Substitutions in a Minibinder Against a YqaJ Viral Recombinase Domain

The target is the YqaJ viral recombinase domain-containing protein, and this is the chain used here: MSGRRPEKSKASQPPGLSGTDAAVALGLSPFKSPVRLWMEMTGRREMLPAGGVPSSHQASGDYWAHVLETVLSAHYRLRAGCKLRPARQTTHPKHSWMLGGGAQSVCGSTDLQLLLCIAAGLPEAAHWSGEMPLYVRARALHELVVASARTLDVMVLVGGRDLQVHRVHSTAEAAEELLAQEHAFWQCVQSQRPPPVDLAIDPRLLLTLPIERLDRAYAALDPTH
The binder is a minibinder of 63 residues, and it starts from this sequence: MKSELDKFYDALLDFAETLETEEEIEEFLEMLKDYGIALSARNAKRLRRIVEKFQKKQDKKEE

Predicted structure:
Amino acid sequence: MSGRRPEKSKASQPPGLSGTDAAVALGLSPFKSPVRLWMEMTGRREMLPAGGVPSSHQASGDYWAHVLETVLSAHYRLRAGCKLRPARQTTHPKHSWMLGGGAQSVCGSTDLQLLLCIAAGLPEAAHWSGEMPLYVRARALHELVVASARTLDVMVLVGGRDLQVHRVHSTAEAAEELLAQEHAFWQCVQSQRPPPVDLAIDPRLLLTLPIERLDRAYAALDPTH
Amino acid sequence: MKSELDKFYDALLDFAETLETEEEIEEFLEMLKDYGIALSARNAKRLRRIVEKFQKKQDKKEE
Repeated sequence: MSGRRPEKSKASQPPGLSGTDAAVALGLSPFKSPVRLWMEMTGRREMLPAGGVPSSHQASGDYWAHVLETVLSAHYRLRAGCKLRPARQTTHPKHSWMLGGGAQSVCGSTDLQLLLCIAAGLPEAAHWSGEMPLYVRARALHELVVASARTLDVMVLVGGRDLQVHRVHSTAEAAEELLAQEHAFWQCVQSQRPPPVDLAIDPRLLLTLPIERLDRAYAALDPTH
Repeated sequence: MKSELDKFYDALLDFAETLETEEEIEEFLEMLKDYGIALSARNAKRLRRIVEKFQKKQDKKEE
């Protein structure tokens, strides 16, 4: 009749929201909907159409993305003349569900605390044709909030041929709104209630983050203004 | 003068020198395609040498 030990833990809750999850939760990701993320986090994977479970191809793709990010990090270190700490699993000091560690700490600088490396393949390249995409801005701000940091560089390889460096500065208003909206999504996970369709962040808070392009002109930071 | 992209490609090929299996090399080549990485003539020549050294090593091992 019933088995001895029914410990299929597919229903176990994840520990929280990463920076990538934050962009999804806020409805900013072109790759996954908030409801899909909520179903994955609440153990409702069997109700998803195909593509709800990472495949061996997905795991291999994640490996090479990590390799590219590691090479980008090594390149950034030489370019900037800085030291980087290895990425480490971290959590927000007051919100254990808010997971950091997607960015590396930058040593020996008072003006820059974090580095986030991104390999944007061919499918994502068009997202970078203008300014930094909203889903990346959310990811960067999430890492800043978790680390209680003010400044993060994004180094991105776009479509294999375009290296960009963006310096992102947090603002209190955007950080507070991001935290509040992520928390609201997390409460939907904990209560087993689907997120409302209007759970979102005002995109103007992300679009108005101060961001500087460092790959084009360092001289744009002319001190004589 | 060497561009920032050329410097990154050099670092990427430094990683490729550490690959040890045919499967790793094949996956690396597929990754270049998937990410749109089109090496310069110089870097492509270097990559060819990396692949050839691996093939010679494998041929010798199979003897």

Where do the two proteins meet? On the target, the site is mostly helical and largely nonpolar, with W64, V67, L68, V71, L72 and L78 along it. H75 and R79 add polar and charged character at one end. Beside the helices lie strand residues A119, A120, L157, R161 and L163, and the loop residues G121, G159 and G160.

The binder brings two helices and a loop to this surface. From its helix 1, E4 makes a hydrogen bond to the target's H75 and a salt bridge with R79, L5 lies against R161 and L163, and F8 sits among V71, L72, H75, L157 and L163. Y9 makes a hydrogen bond to the backbone of G160, L12 covers L68 and V71, and F15 covers W64 and V67. From helix 2, E27, F28 and M31 all meet W64, and Y35 rests on L68, A119 and G121. In the loop that follows, the backbone of G36 bonds to R161 and I37 touches L157 and G160. Helix 3 stays away from the target.

Every structure and every binding effect described here is computed, not measured, and any of them may be mistaken. The starting design is the first template, and each round is compared with the template of the moment.

What happens with L5->Y/K57->E, where a leucine on helix 1 becomes a tyrosine and a lysine on helix 3 becomes a glutamate?

Prediction: the double substitution is expected to be a much weaker binder, so the template stays. L5 rests on the target's R161 and L163, whereas Y5 cannot be placed with any certainty. K57 has no lasting contact to lose, and E57 is not reliably placed either. Tyrosine is larger and more polar than leucine, which may suit the spot beside L163 poorly, but the pair alone cannot say which change costs more.

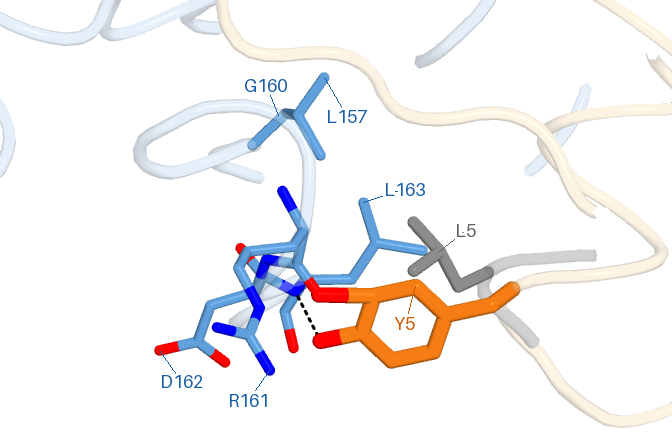
Close-up of L5->Y, with the old side chain in gray, the new one in orange and target residues L157, G160, R161, D162 and L163 in blue. Here and below, any dashes link polar atoms that lie close in one sampled model; the description keeps to bonds found in a majority of the models.

Now consider E24->D/A38->M. The first shortens an acidic side chain on helix 2, and the second puts a long nonpolar one in the loop. Does binding shift?

Prediction: predicted affinity stays about level, and the template is kept. D24 only grazes the target's W64, just as E24 does. M38 settles against R161, which A38 hardly reaches, while the backbone hydrogen bond from the binder's G36 to R161 disappears. Perhaps the gain and the loss at R161 offset each other.

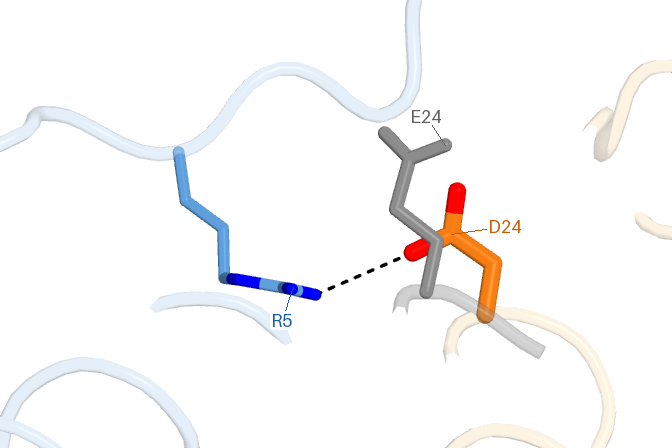
Close-up of E24->D, with target residue R5 drawn.

What if L5->Y is combined with A38->M instead?

Prediction: this pair is far less likely to bind, by the model, and the template does not change. The contacts of L5 with R161 and L163 can no longer be counted on, because neither Y5 nor M38 has a trustworthy position. M38 is tolerated alongside D24 in the previous round, so the tyrosine is the likelier source of trouble, though this round does not isolate it.

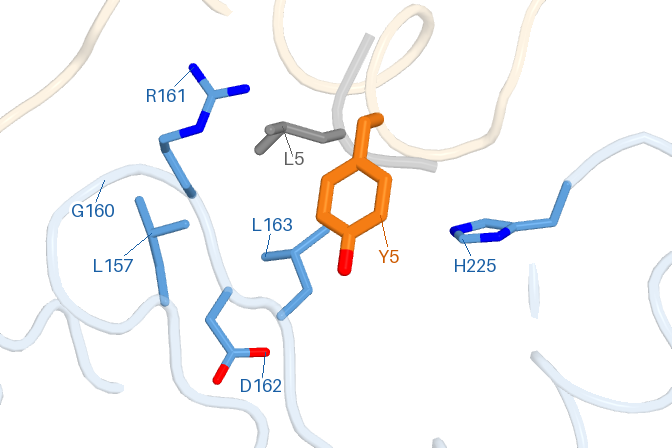
Close-up of L5->Y, with target residues L157, G160, R161, D162, L163 and H225 drawn.

Turn to E4->P/F8->W, two positions on the same helix. A charged residue becomes a proline, and one aromatic ring is exchanged for a larger one. How does the complex respond?

Prediction: binding is predicted to weaken greatly, and the template stands. E4 has both a hydrogen bond to H75 and a salt bridge with R79, and F8 is surrounded by V71, L72, H75, L157 and L163. Neither replacement is placed reliably. Proline has no charge with which to pair with R79, a probable part of the cost, but the share owed to W8 remains unknown.

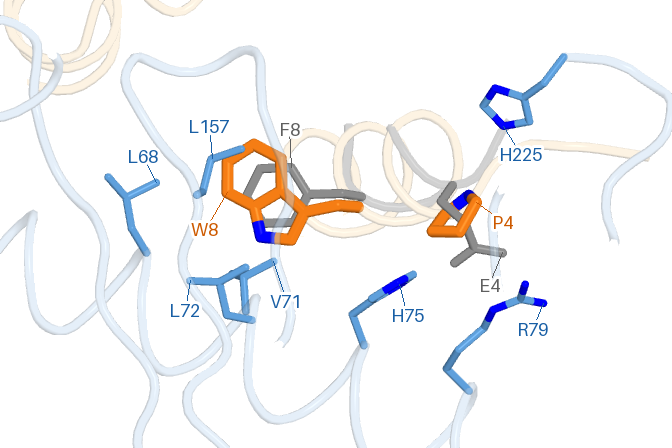
Close-up of E4->P and F8->W, with target residues L68, V71, L72, H75, R79, L157 and H225 drawn.

What about L12->I/K33->E? Isoleucine has the same atoms as leucine in a different shape, while the helix 2 substitution reverses a charge.

Prediction: predicted affinity falls sharply, leaving the template as it is. I12 keeps L68 but loses V71. E33 brushes L122 no more closely than K33 does. Elsewhere, the G36 backbone bond to R161 and the contact of I37 with G160 are both gone. The altered shape at position 12 may fit less well against V71, yet the two substitutions cannot be separated here.

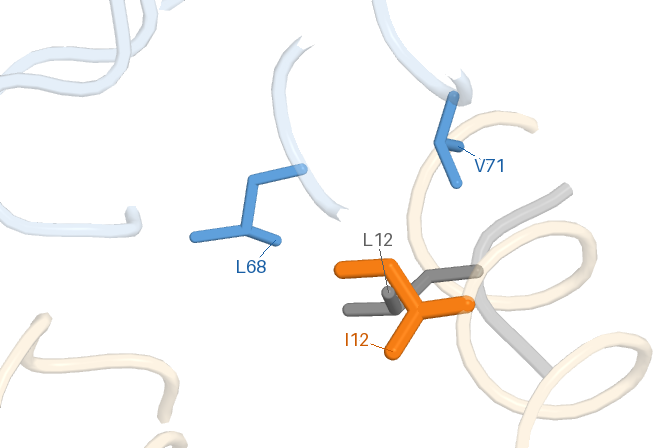
Close-up of L12->I, with target residues L68 and V71 drawn.

Next comes E24->D/F54->I, which pairs the shorter acid on helix 2 with a smaller nonpolar residue on helix 3. Does it matter?

Prediction: this version is expected to be a stronger binder, and it becomes the template, carrying D24 and I54 forward. The reason is hard to see. D24 still just grazes W64, and position 54 has no lasting contact with the target before or after. The one gain at the interface is the binder's Y35 reaching A120, which seems too little to account for the result.

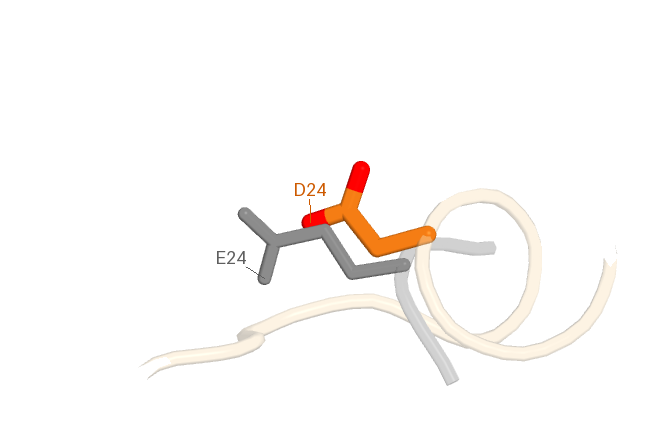
Close-up of E24->D, with no target residue near enough to be drawn.

Starting from that template, what does E4->D/F15->M do? One substitution shortens an acid, and the other trades an aromatic ring for a flexible chain.

Prediction: the new pair is predicted to weaken binding by a large margin, so the template remains. D4 still touches H75 and forms a salt bridge with R79, but the hydrogen bond to H75 is lost. M15 keeps V67 and gives up W64. Methionine has no ring to set against that tryptophan, which may be part of the cost, although D4 could contribute too.

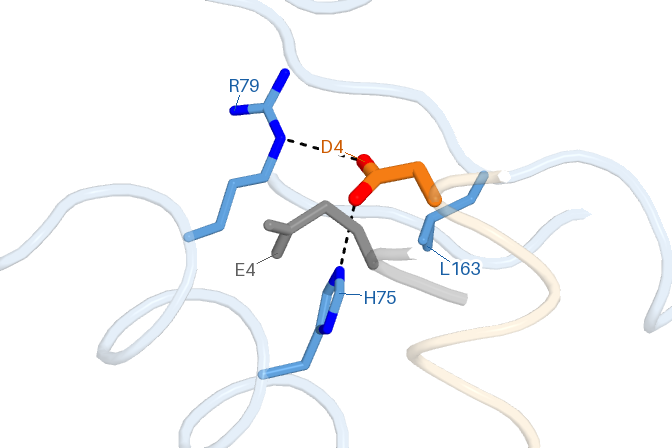
Close-up of E4->D, with target residues H75, R79 and L163 drawn.

Can the template accept F15->I/Y35->Q, which removes one aromatic residue from each of the two contacting helices?

Prediction: it is much less likely to bind, by the model, and the template is unchanged. I15 still meets W64 and V67. Q35 keeps L68 and its backbone pairing with G160, but leaves A119, A120 and G121. Around them, L5, F8 and L19 gain contacts, while E4 loses R79, L12 loses V71 and E27 loses its hydrogen bond to W64. Giving up two rings may be what hurts, with the blame undivided.

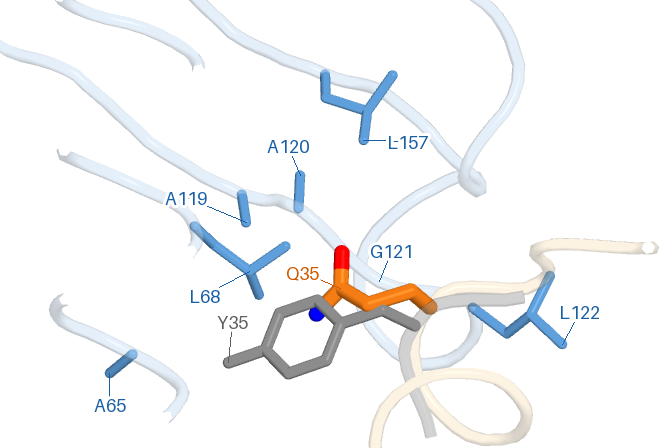
Close-up of Y35->Q, with target residues A65, L68, A119, A120, G121, L122 and L157 drawn.

Consider I54->V by itself, a slight trimming of a nonpolar side chain on helix 3. Is there an effect?

Prediction: the model sees practically no difference in binding, and the template keeps I54. Neither side chain has a lasting contact with the target. The two are also close in size and character, which probably explains the flat result.

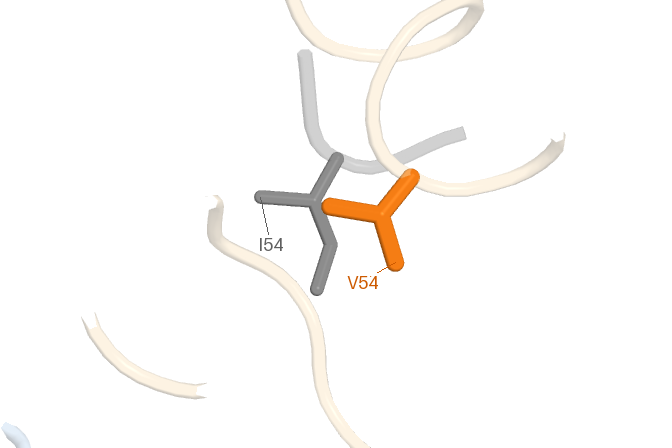
Close-up of I54->V, with no target residue near enough to be drawn.

What does L5->Y do when nothing else changes?

Prediction: alone, it is still expected to be a far weaker binder, and the template holds. In this template L5 lies against R161, and Y5 again has no position that can be relied on. This round isolates the substitution, so the large predicted loss belongs to the tyrosine. Its extra bulk and polarity remain the plausible reason.

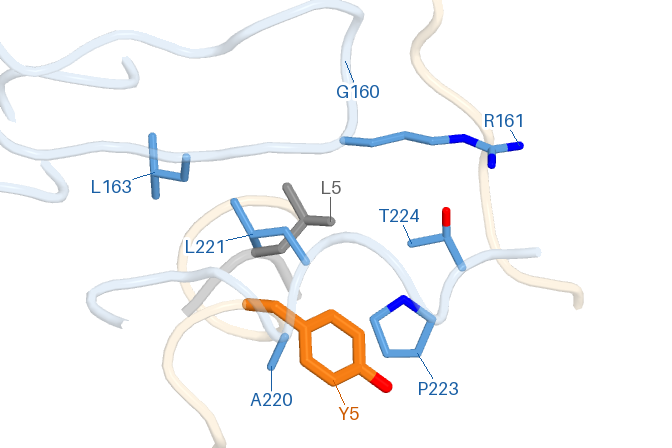
Close-up of L5->Y, with target residues G160, R161, L163, A220, L221, P223 and T224 drawn.

How does the helix 1 surface take L12->I/F15->Q, one change of shape and one change from aromatic to polar?

Prediction: a steep drop in predicted affinity follows, and the template is retained. I12 again holds L68 without V71, and Q15 holds V67 without W64. L5 picks up L163 and L19 picks up W64, but F8 loses H75, E27 loses its hydrogen bond to W64, and Y35 loses A120. A polar glutamine is likely a poor match for this nonpolar stretch, though I12 may share the cost.

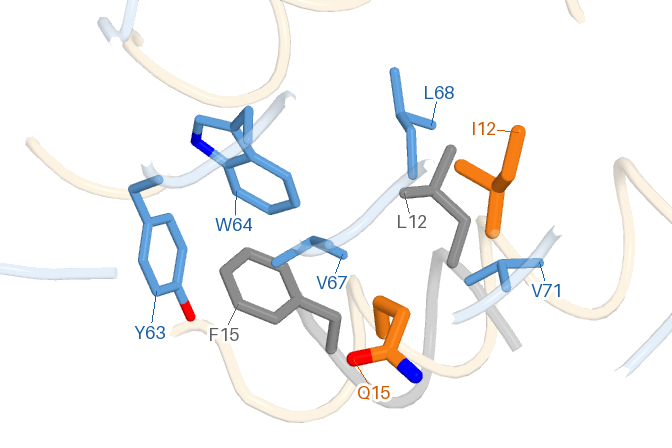
Close-up of L12->I and F15->Q, with target residues Y63, W64, V67, L68 and V71 drawn.

What follows from K33->I, which replaces a positive charge on helix 2 with a nonpolar side chain?

Prediction: binding is predicted to weaken severely, so the template keeps its lysine. The contacts do not account for so large an effect. K33 and I33 both skim L122, and the only listed loss is Y35's contact with A120, which the starting design also lacks.

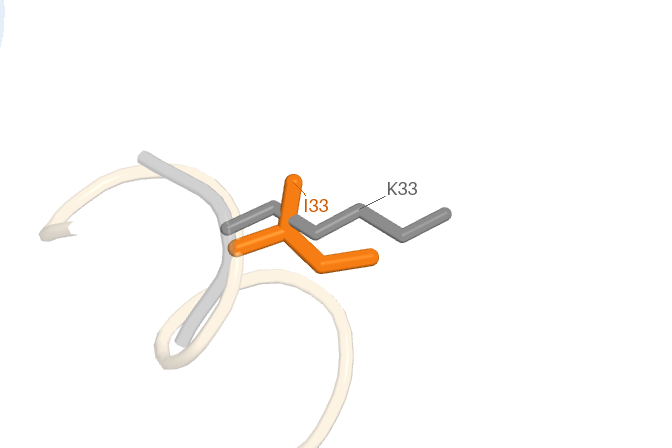
Close-up of K33->I, with no target residue near enough to be drawn.

Now take D34->A/G36->K, at the end of helix 2 and in the loop after it. An acid loses its charge, and a glycine gains a long charged chain. Does the turn accept this?

Prediction: the double substitution is far less likely to bind, by the model, and the template is not replaced. The backbone of D34 pairs with that of L122, and this bond is missing with A34. K36 lies on L122, where G36 lightly touches several residues from L122 to R161, and I37 loses G160. Lysine may crowd a place where glycine fits easily, but either position could be responsible.

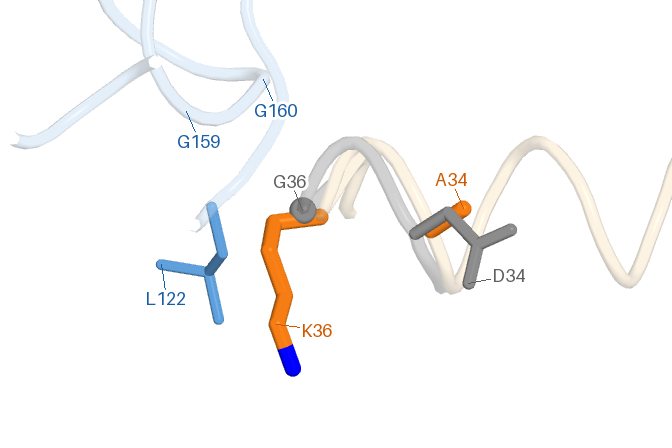
Close-up of D34->A and G36->K, with target residues L122, G159 and G160 drawn.

What if Y35->M is made alone, exchanging an aromatic residue for a flexible nonpolar one?

Prediction: the result is expected to be a much weaker binder, and Y35 stays in the template. Yet M35 touches the same residues, L68, A119, A120 and G121, and keeps the backbone pairing with G160. The contact list therefore shows no cause. Loss of the aromatic ring is a possible one, and it would also fit the poor result with Q35.

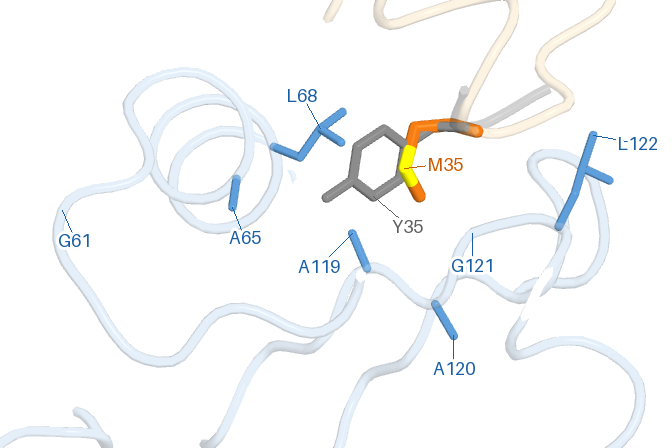
Close-up of Y35->M, with target residues G61, A65, L68, A119, A120, G121 and L122 drawn.

Does A11->V/F15->Y help or hurt? Both substitutions enlarge a side chain on helix 1, and the second adds a hydroxyl group to the ring.

Prediction: predicted affinity falls, though less steeply than in many other rounds, and the template stays put. V11 reaches V71 properly, where A11 only skims it. Y15 keeps W64 and V67, adds V71 and gains a hydrogen bond to Y63. Only Y35's contact with A120 is lost. On contacts alone this looks like a gain, so the fall goes unexplained.

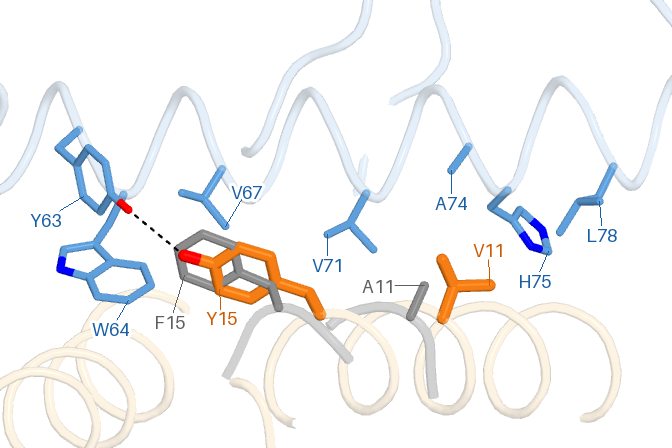
Close-up of A11->V and F15->Y, with target residues Y63, W64, V67, V71, A74, H75 and L78 drawn.

And E27->Q/A38->R, which removes a negative charge from helix 2 and adds a positive one to the loop?

Prediction: binding is modelled as roughly unchanged, and the template is left alone. E27 has hydrogen bonds to S60 and W64. Q27 loses both but still lies against W64. R38 brings a positive charge close to the target's R161, normally an unfavorable pairing. Glutamine is nearly the size of glutamate, so the contact kept with W64 may be enough to hold the level.

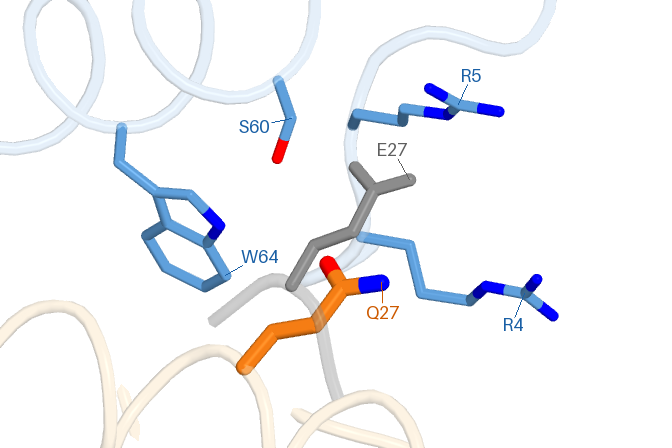
Close-up of E27->Q, with target residues R4, R5, S60 and W64 drawn.

What if position 27 receives an aromatic residue instead, with E27->Y as the only substitution?

Prediction: this one is predicted to weaken binding heavily, and the template keeps E27. Like Q27, Y27 loses the hydrogen bonds to S60 and W64 while still resting on W64. Since the glutamine version holds its level with the same losses, they are not a sufficient explanation. The greater bulk of tyrosine may be the difference.

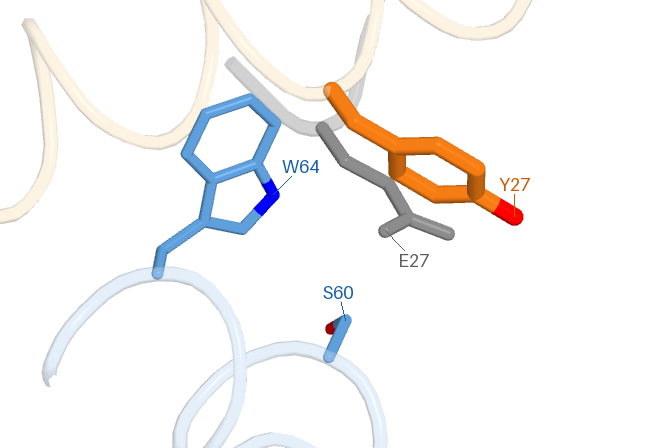
Close-up of E27->Y, with target residues S60 and W64 drawn.

What does A11->L do on its own, placing a larger nonpolar side chain on helix 1?

Prediction: it is more likely to bind, by the model, and L11 enters the template. A11 merely skims V71, whereas L11 lies against A74, H75 and L78. A larger nonpolar side chain probably covers more of the nonpolar surface here, and with a single substitution the predicted gain belongs to L11.

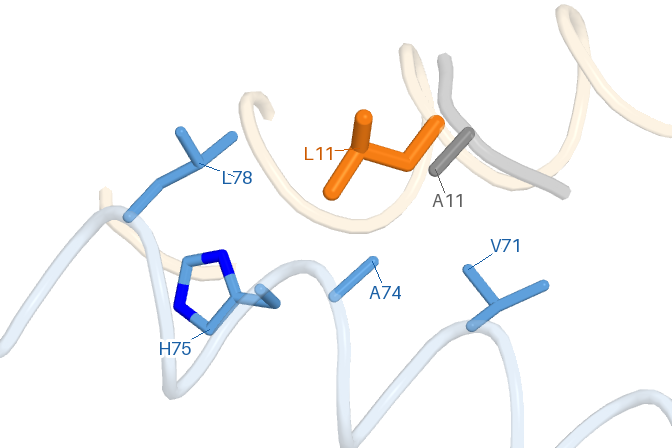
Close-up of A11->L, with target residues V71, A74, H75 and L78 drawn.

The best design overall is therefore the one carrying L11, D24 and I54, and it is predicted to bind far more strongly than the starting design. Its sequence is: MKSELDKFYDLLLDFAETLETEEDIEEFLEMLKDYGIALSARNAKRLRRIVEKIQKKQDKKEE

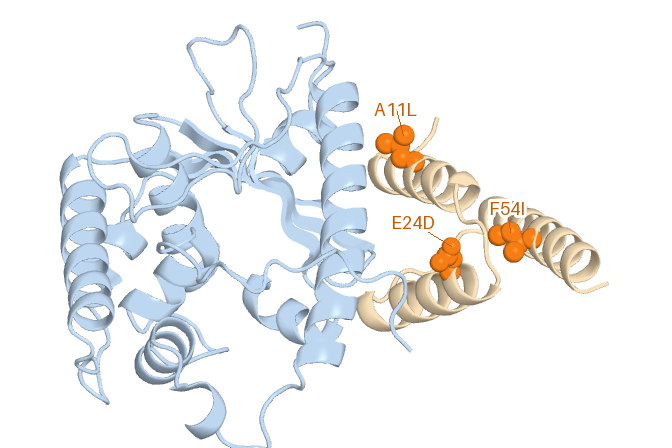
The whole final complex, with the target in pale blue, the binder in pale orange and the side chains that differ from the start as orange spheres.

What, then, does this target want from a binder? The predictions favor a nonpolar face on helix 1. Position 5 calls for leucine beside R161 and L163, and tyrosine there is costly even alone. Position 11 rewards leucine, which reaches A74, H75 and L78. F8 and L12 fill the groove around L68, V71 and L72, and the substitutions tried at both fare badly, though always with a partner. At position 15 phenylalanine is the safest choice against W64 and V67. Methionine, isoleucine, glutamine and tyrosine all appear in weaker designs, but none is tested alone.

At the edge of that face, an acid at position 4 suits H75 and R79, and glutamate is the form to keep, with the same doubt about partners. On helix 2, position 27 seems to need a side chain of moderate size against W64, since glutamine is tolerated in a pair and tyrosine is not tolerated alone. Y35 is best left as tyrosine, and K33 as lysine, even though the contacts explain neither preference well. Y9, F28, M31 and I37 also meet the target, but no round tests them.

The turn after helix 2 is best kept as D34 and G36, while position 38 accepts methionine or arginine without clear benefit. The gain that arrives with D24 and I54 cannot be assigned to either one. Above all, the predictions advise against bulk at positions 5 and 27, against giving up the rings at 15 and 35, and against assuming that a longer list of contacts means a stronger binder.